# Substitutions in a helical minibinder against a PAS domain protein

The target was a PAS domain-containing protein from the Patescibacteria group, and the sequence used may represent just one domain. The site spanned a helical stretch, several strands and the adjoining loops.

Target sequence: MAEDTHHEHLIKELTQLLEPVLTGSPQAVYLYLDDTHKACNQKFADLIGYTSPEEWVANENPIDDVDEEDQERTVKAYMNASTNLKASEEKINLVKKDGEKISVEVIFVPLSYRNEIFVLHFIERR

Starting binder, 66 residues: NEEEYRRRIRSFLLELADDFSEYLEARERGNEDIEEPFELEIERLLSEAKALFEEYATYRAERERQ

Folding the sequences together gives this model.
């Protein structure tokens, strides 16, 4: 559809612009517009047990990567960042593809690009 | 120390986000004259971010050797 094509274009453009951060960061990083328009670096894919960023992007339910006890808090942090354009930090558990729980610290950094709000997530294992 | 690198990285990422917001506001006003200078400024900031991340990676590698 035309809206999905527009959002596909936006995520591609912003990912290219942010490539130095995605490629060069010592942290796991992902960029999120919505469940079907997102991107990440290899460090993030490795962190949660995916073989590639493309494999993670194909998962249209990324909230399942967050431990159930932390899902509501994670969504609230995302919504606060995307609505109020304020960065924040949360300490949460992620669930790897194999079911292992890992403790991480996530920094939510909102970006406004072409009338859409994207949120960068910088993730470091504790 | 590790916490100091994290603060530097976070502060830099907030600066990057602010620069994107300023760039987008200029585009919405139709001021195309500033579009290219802001794009060059953003590329410069991203290059500086890469340098900072490389510095941090070196620090981490030295810590792990100990």

All structures were computed, and each change in binding reflects how a prediction model judged the interface, not a measurement. The starting binder, which could not be placed reliably on the target, served as the first parent sequence, meaning the best design so far.

## A17G and F53Y

Binder A17 in helix 1 and F53 in helix 2 had no assignable contacts. Substituting both left predicted binding about the same, and neither change was kept. G17 grazed target V109, while Y53 lay against target P26 and Q27, hydrogen-bonding to the latter.

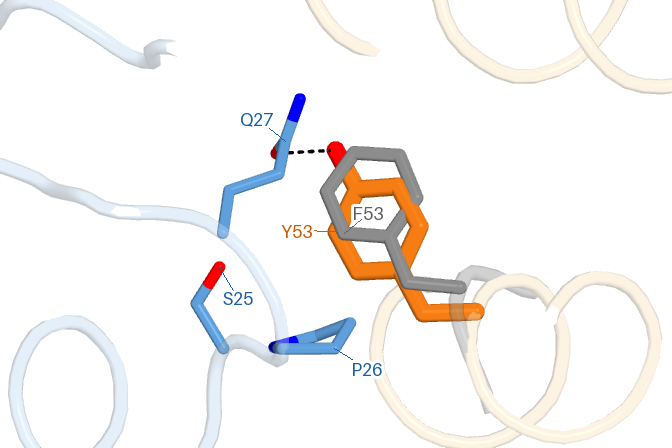
F53Y near target S25, P26 and Q27, with the old binder overlaid on the new pose (old side chain gray, new orange, target blue). Here and below, any dashes link polar atoms that lie close in one sampled model; only those that persist from model to model count as bonds in the text.

## L13N

Binder L13, in helix 1, likewise had no defined partners. With asparagine there, predicted binding was far stronger, and this variant became the parent sequence. N13 hydrogen-bonded to target Q27 and packed against I107 and F122. Its amide probably helped fix the helix in register through a directional bond that leucine cannot make.

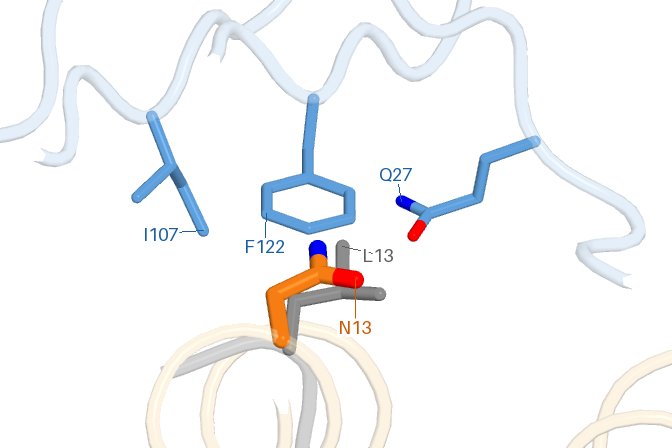
L13N among target Q27, I107 and F122, with the old binder overlaid on the new pose.

## D18Q and L24I

In helix 1, D18 had no consistent partner, while L24 rested on target L14 and Y113. Predicted binding weakened, and the pair was dropped. The binder no longer docked reliably, leaving no contacts to show which substitution was responsible.

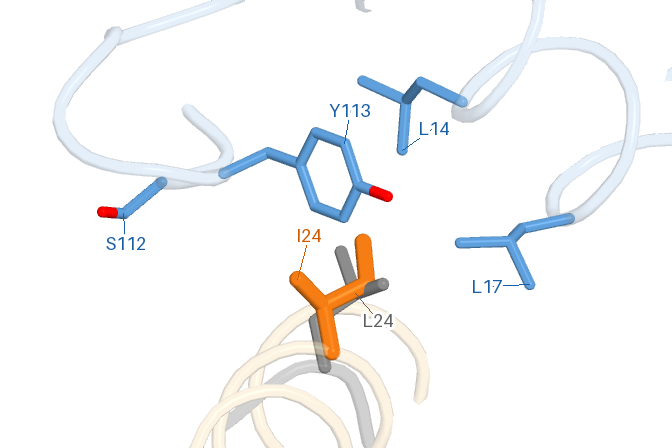
L24I with target L14, L17 and Y113.

## A26L

Binder A26, also in helix 1, made no regular contact with the target. Leucine gave weaker predicted binding and was discarded. It found no partner either, yet the binder adopted a different pose; the contacts did not explain why.

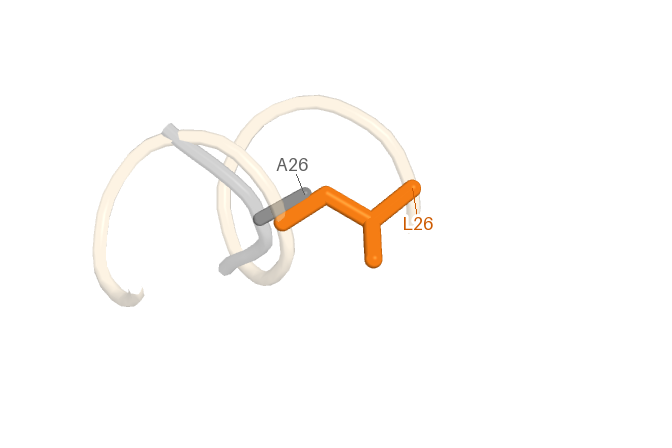
A26L, with the old binder overlaid on the new pose and no target residue near enough to draw.

## R10T and E28Q

Along helix 1, R10 formed a salt bridge with target E89 and touched I107, while E28 lay against target R114 and hydrogen-bonded to its backbone. The variant was predicted to bind more weakly and was set aside. T10 hydrogen-bonded to target E89 and still touched I107, and Q28 kept the backbone bond. Both substitutions removed a charge complementary to the target, so either could have mattered.

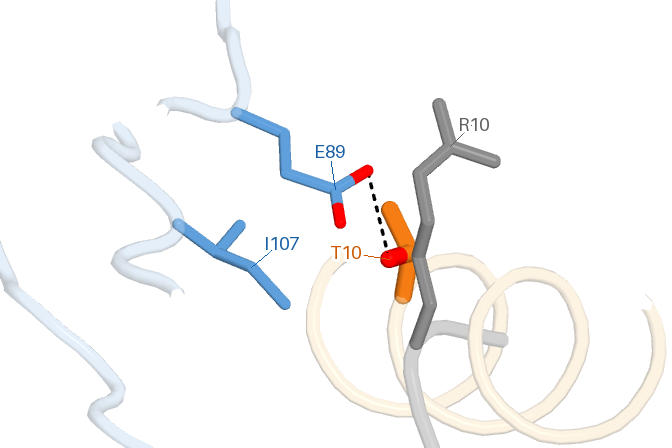
R10T beside target E89 and I107.

## F20M and L46F

F20 in helix 1 contacted target L18 and V21, and L46 in helix 2 covered target G24 and S25. Weaker predicted binding left the parent sequence in place. In a different pose, M20 met target V109 and L111, and F46 met target L18, P20 and V21. Moving aromatic bulk between the helices may have spoiled the original fit.

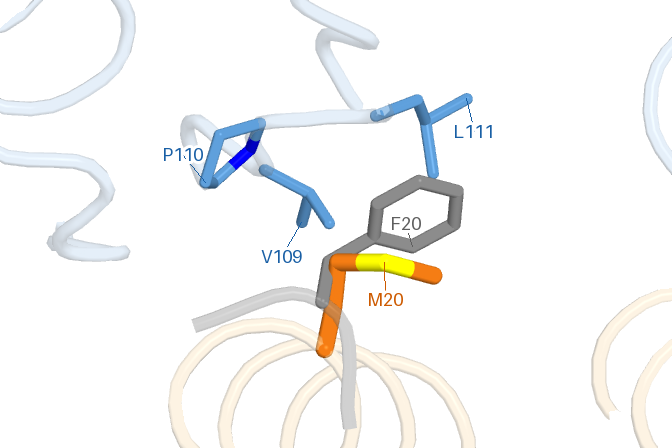
F20M near target V109, P110 and L111, with the old binder overlaid on the new pose.

## E28Q

Here binder E28, the partner of target R114, was substituted alone. Predicted binding was weaker, so glutamate stayed. Q28 only brushed target Y113 and R114, and the pose shifted, separating binder R6 from target E105 and binder L24 from target Y113. A negative charge near the target arginine probably helped seat the helix.

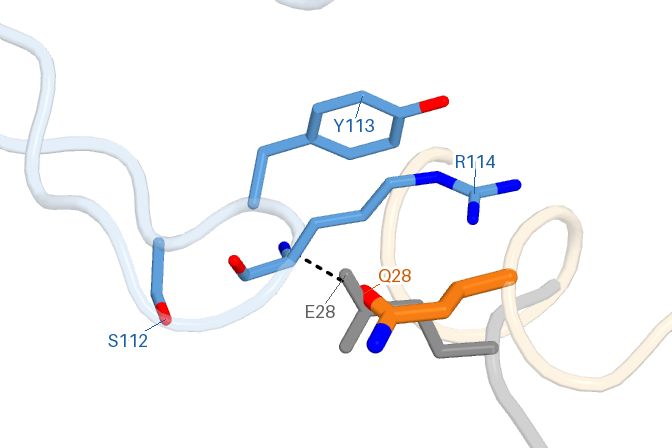
E28Q beside target S112, Y113 and R114.

## F20Y and Y56L

Binder F20 sat on target L18 and V21, whereas Y56 in helix 2 scarcely reached target E124. Predicted binding hardly moved, and the parent sequence stood. Y20 preserved the packing and added a hydrogen bond to the backbone of target L17. L56 remained peripheral, and binder F53 gained contact with target E124. Retaining the ring apparently preserved the fit.

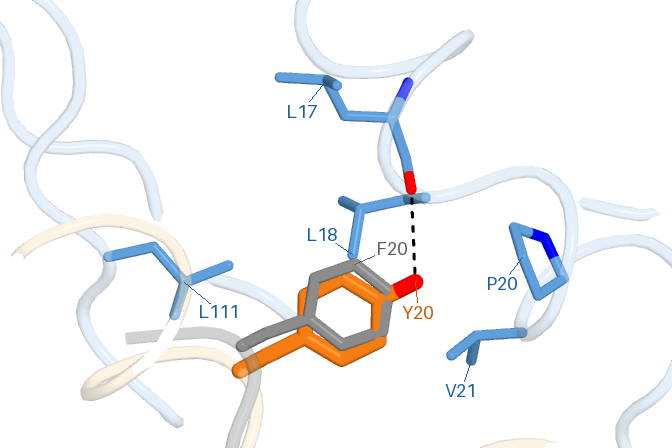
F20Y among target L17, L18 and V21.

## E28Q and F53T

Binder E28 engaged target R114, and F53 lay over target P26 and Q27. Replacing both weakened predicted binding, and neither substitution was retained. No reliable pose emerged. Since E28Q was unfavorable alone, the cost of losing the ring could not be separated out.

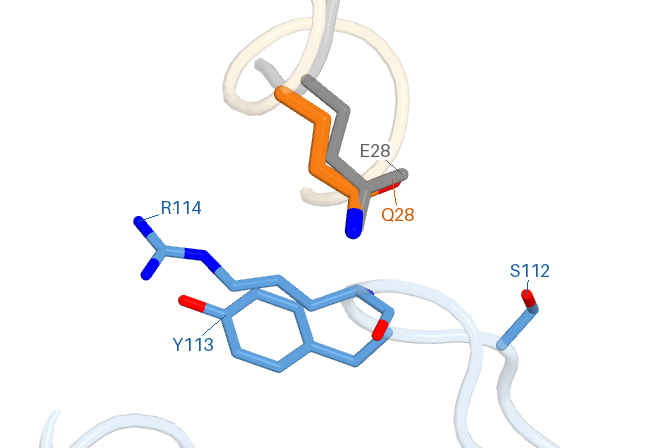
E28Q with target S112, Y113 and R114.

## R6V

Early in helix 1, R6 formed a salt bridge with target E105 but also lay against the like-charged R126. Valine made predicted binding weaker and was rejected. V6 had no lasting contact; binder R10 picked up target E105, and binder L16 lost target V21. Arginine's reach and charge seemingly outweighed any repulsion.

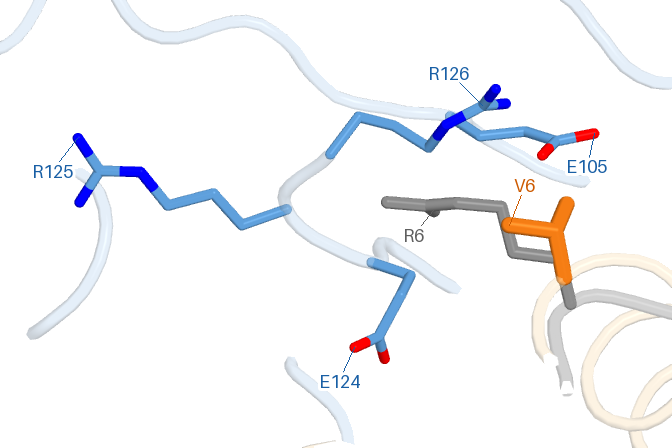
R6V near target E105, E124 and R126.

## L14F and A17V

In the middle of helix 1, L14 skimmed target A87 and A17 touched target V109. This variant showed stronger predicted binding and became the parent sequence. F14 packed against target A87 and V109, and V17 against target V109, L111 and F122. Binder R6 also gained a salt bridge to target E89. The larger side chains probably covered the hydrophobic strand surface better, although their separate contributions were unresolved.

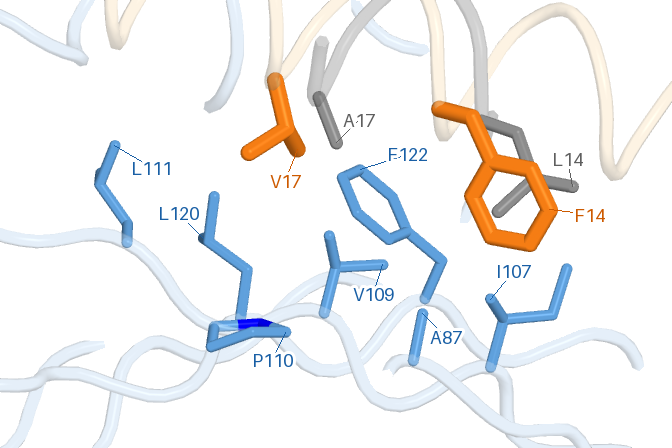
L14F and A17V over target A87, V109, L111 and F122.

## L46E and R60I

In helix 2, L46 rested on target G24, while R60 hydrogen-bonded to the backbone of target R125 and leaned on R126. Predicted binding was far weaker, and the variant was dropped. It had no dependable pose. Placing a charge at a close packing contact, losing the backbone bond, or both could have been responsible.

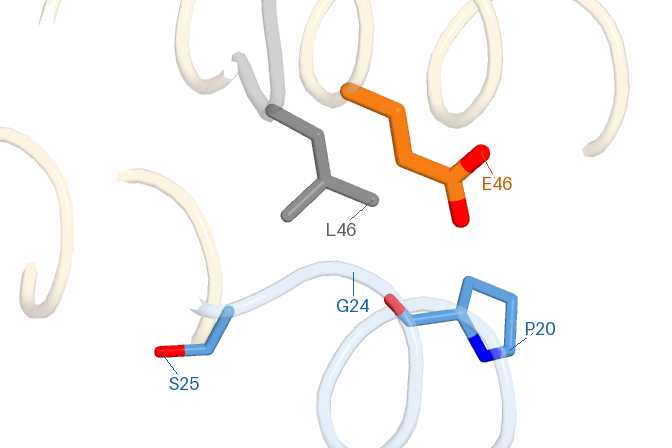
L46E near target P20, G24 and S25.

## F12Y and E28D

F12 in helix 1 made glancing contact with target Q27, and E28 bonded to the backbone of target R114. Together the substitutions gave far stronger predicted binding, and both were carried forward. Y12 lightly touched target S25, P26 and Q27, while D28 formed a salt bridge with target R114. Binder R6 lost its bridge to target E105. The shorter acid may have positioned its charge better, but neither substitution was tested alone.

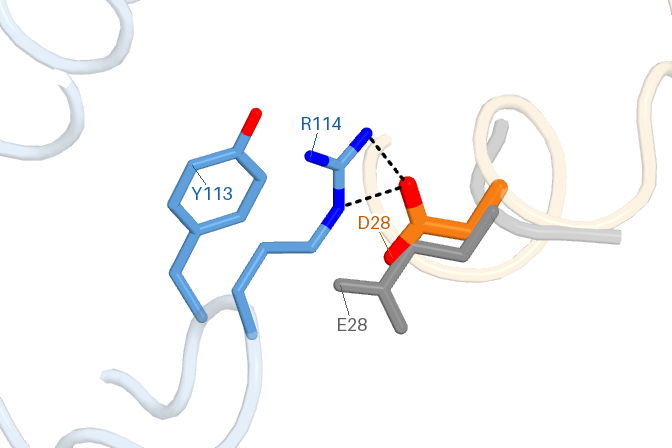
E28D beside target Y113 and R114.

## F38Y and L46I

In helix 2, F38 had no persistent contact and L46 sat on target G24. Predicted binding was essentially unchanged, so the pair was not adopted. Y38 stayed off the interface, I46 still covered target G24, and binder F20 gained target L14 and L111. Either aliphatic side chain seemed adequate at position 46.

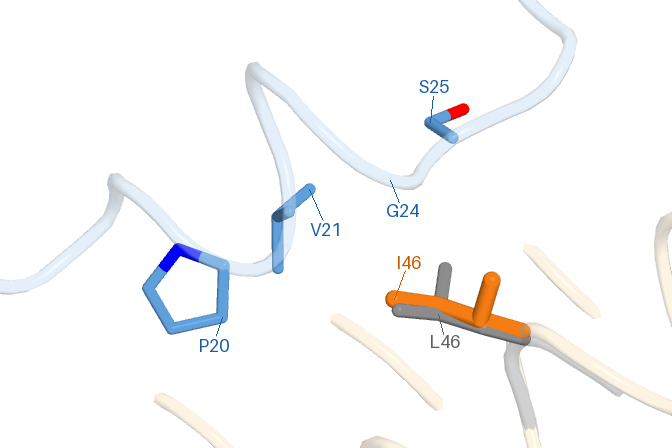
L46I near target V21, G24 and S25.

## D28Q and F53Y

Binder D28 paired with target R114, and F53 packed against target P26, Q27 and E124. Far weaker predicted binding ruled this variant out. Q28 lost the salt bridge, while Y53 hydrogen-bonded to target Q27 and E124. Binder R6 and R60 rearranged their contacts, and N13 lost target I107. The missing charge fitted the earlier E28Q result, although tyrosine could also have contributed.

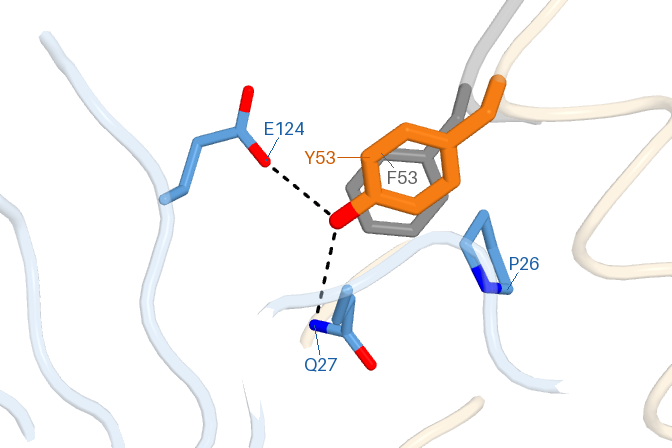
F53Y with target P26, Q27 and E124.

## F38Y and F53Y

These substitutions replaced binder F38, which lacked a steady partner, and F53, which covered target P26, Q27 and E124. Predicted binding became far weaker, and the parent sequence was retained. Y38 grazed target L17, and Y53 again bonded to target Q27 and E124. Binder N13 again lost target I107, while R6 traded bridges with target E89 and E124 for one with E105.

Because F38Y had been tolerated alongside L46I, suspicion fell on F53Y. Its hydroxyl may have disturbed an established polar network, which would also explain why no cost appeared in the unsettled starting design.

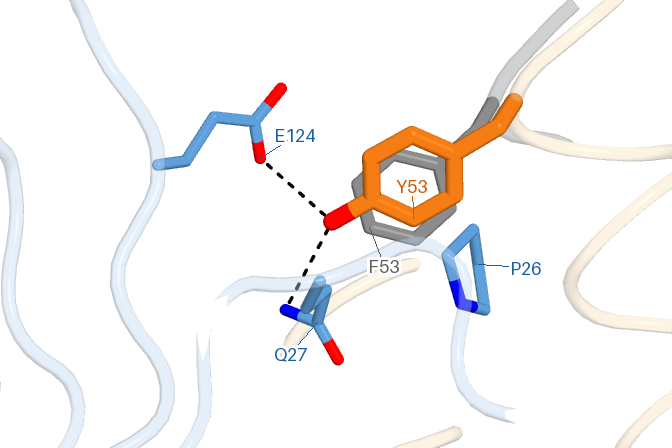
F53Y against target P26, Q27 and E124.

## L24I

Binder L24 now touched target L14, L111 and Y113. Isoleucine made little difference to predicted binding and was not kept. I24 retained only target Y113, suggesting that the other contacts were dispensable here. This hinted that D18Q had caused the earlier paired loss, though the parent sequence had since changed.

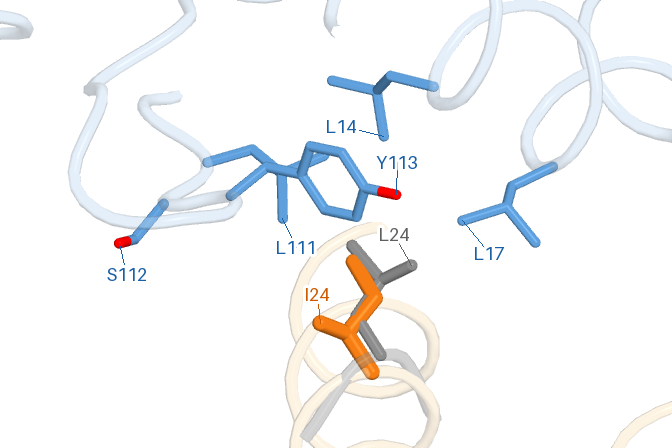
L24I near target L14, L111 and Y113.

## The design with F12Y, L13N, L14F, A17V and E28D

The best design came from the F12Y and E28D variant, which inherited L13N, L14F and A17V. Its interface was confidently modelled, and its predicted binding was far stronger than at the start.

Final binder: NEEEYRRRIRSYNFELVDDFSEYLEARDRGNEDIEEPFELEIERLLSEAKALFEEYATYRAERERQ

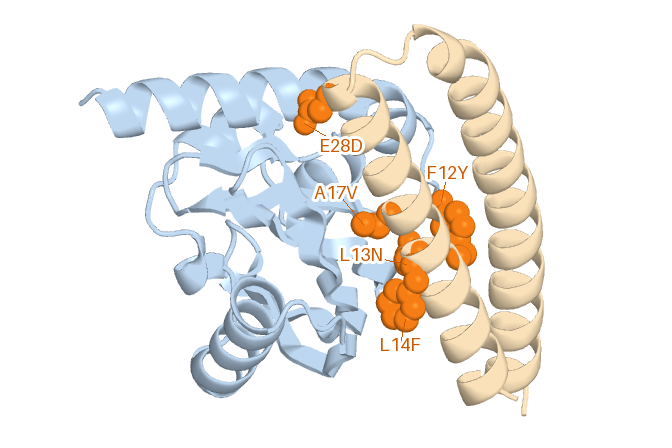
The final complex, with the target pale blue, the binder pale orange and substituted side chains as orange spheres.

The predictions favored a hydrophobic face on helix 1, with binder F14 and V17 on the strands around target V109, and binder L16, F20 and L24 along the target's helical stretch. Polar partners completed that face: a small amide at binder position 13 for target Q27, arginines at 6 and 10 for the acidic patch around target E89, and an acid at 28 for target R114, with aspartate in the best design. On helix 2, they favored an aliphatic residue at 46 over target G24, phenylalanine at 53 over target P26 and Q27, and arginine at 60 against the backbone of target R125 and R126.

The clearest substitutions to avoid were glutamine at binder position 28, valine at 6 and leucine at 26. Paired variants also argued, less directly, against tyrosine at 53 and charge or aromatic bulk at 46. Extra hydrogen bonds did not reliably bring stronger predicted binding.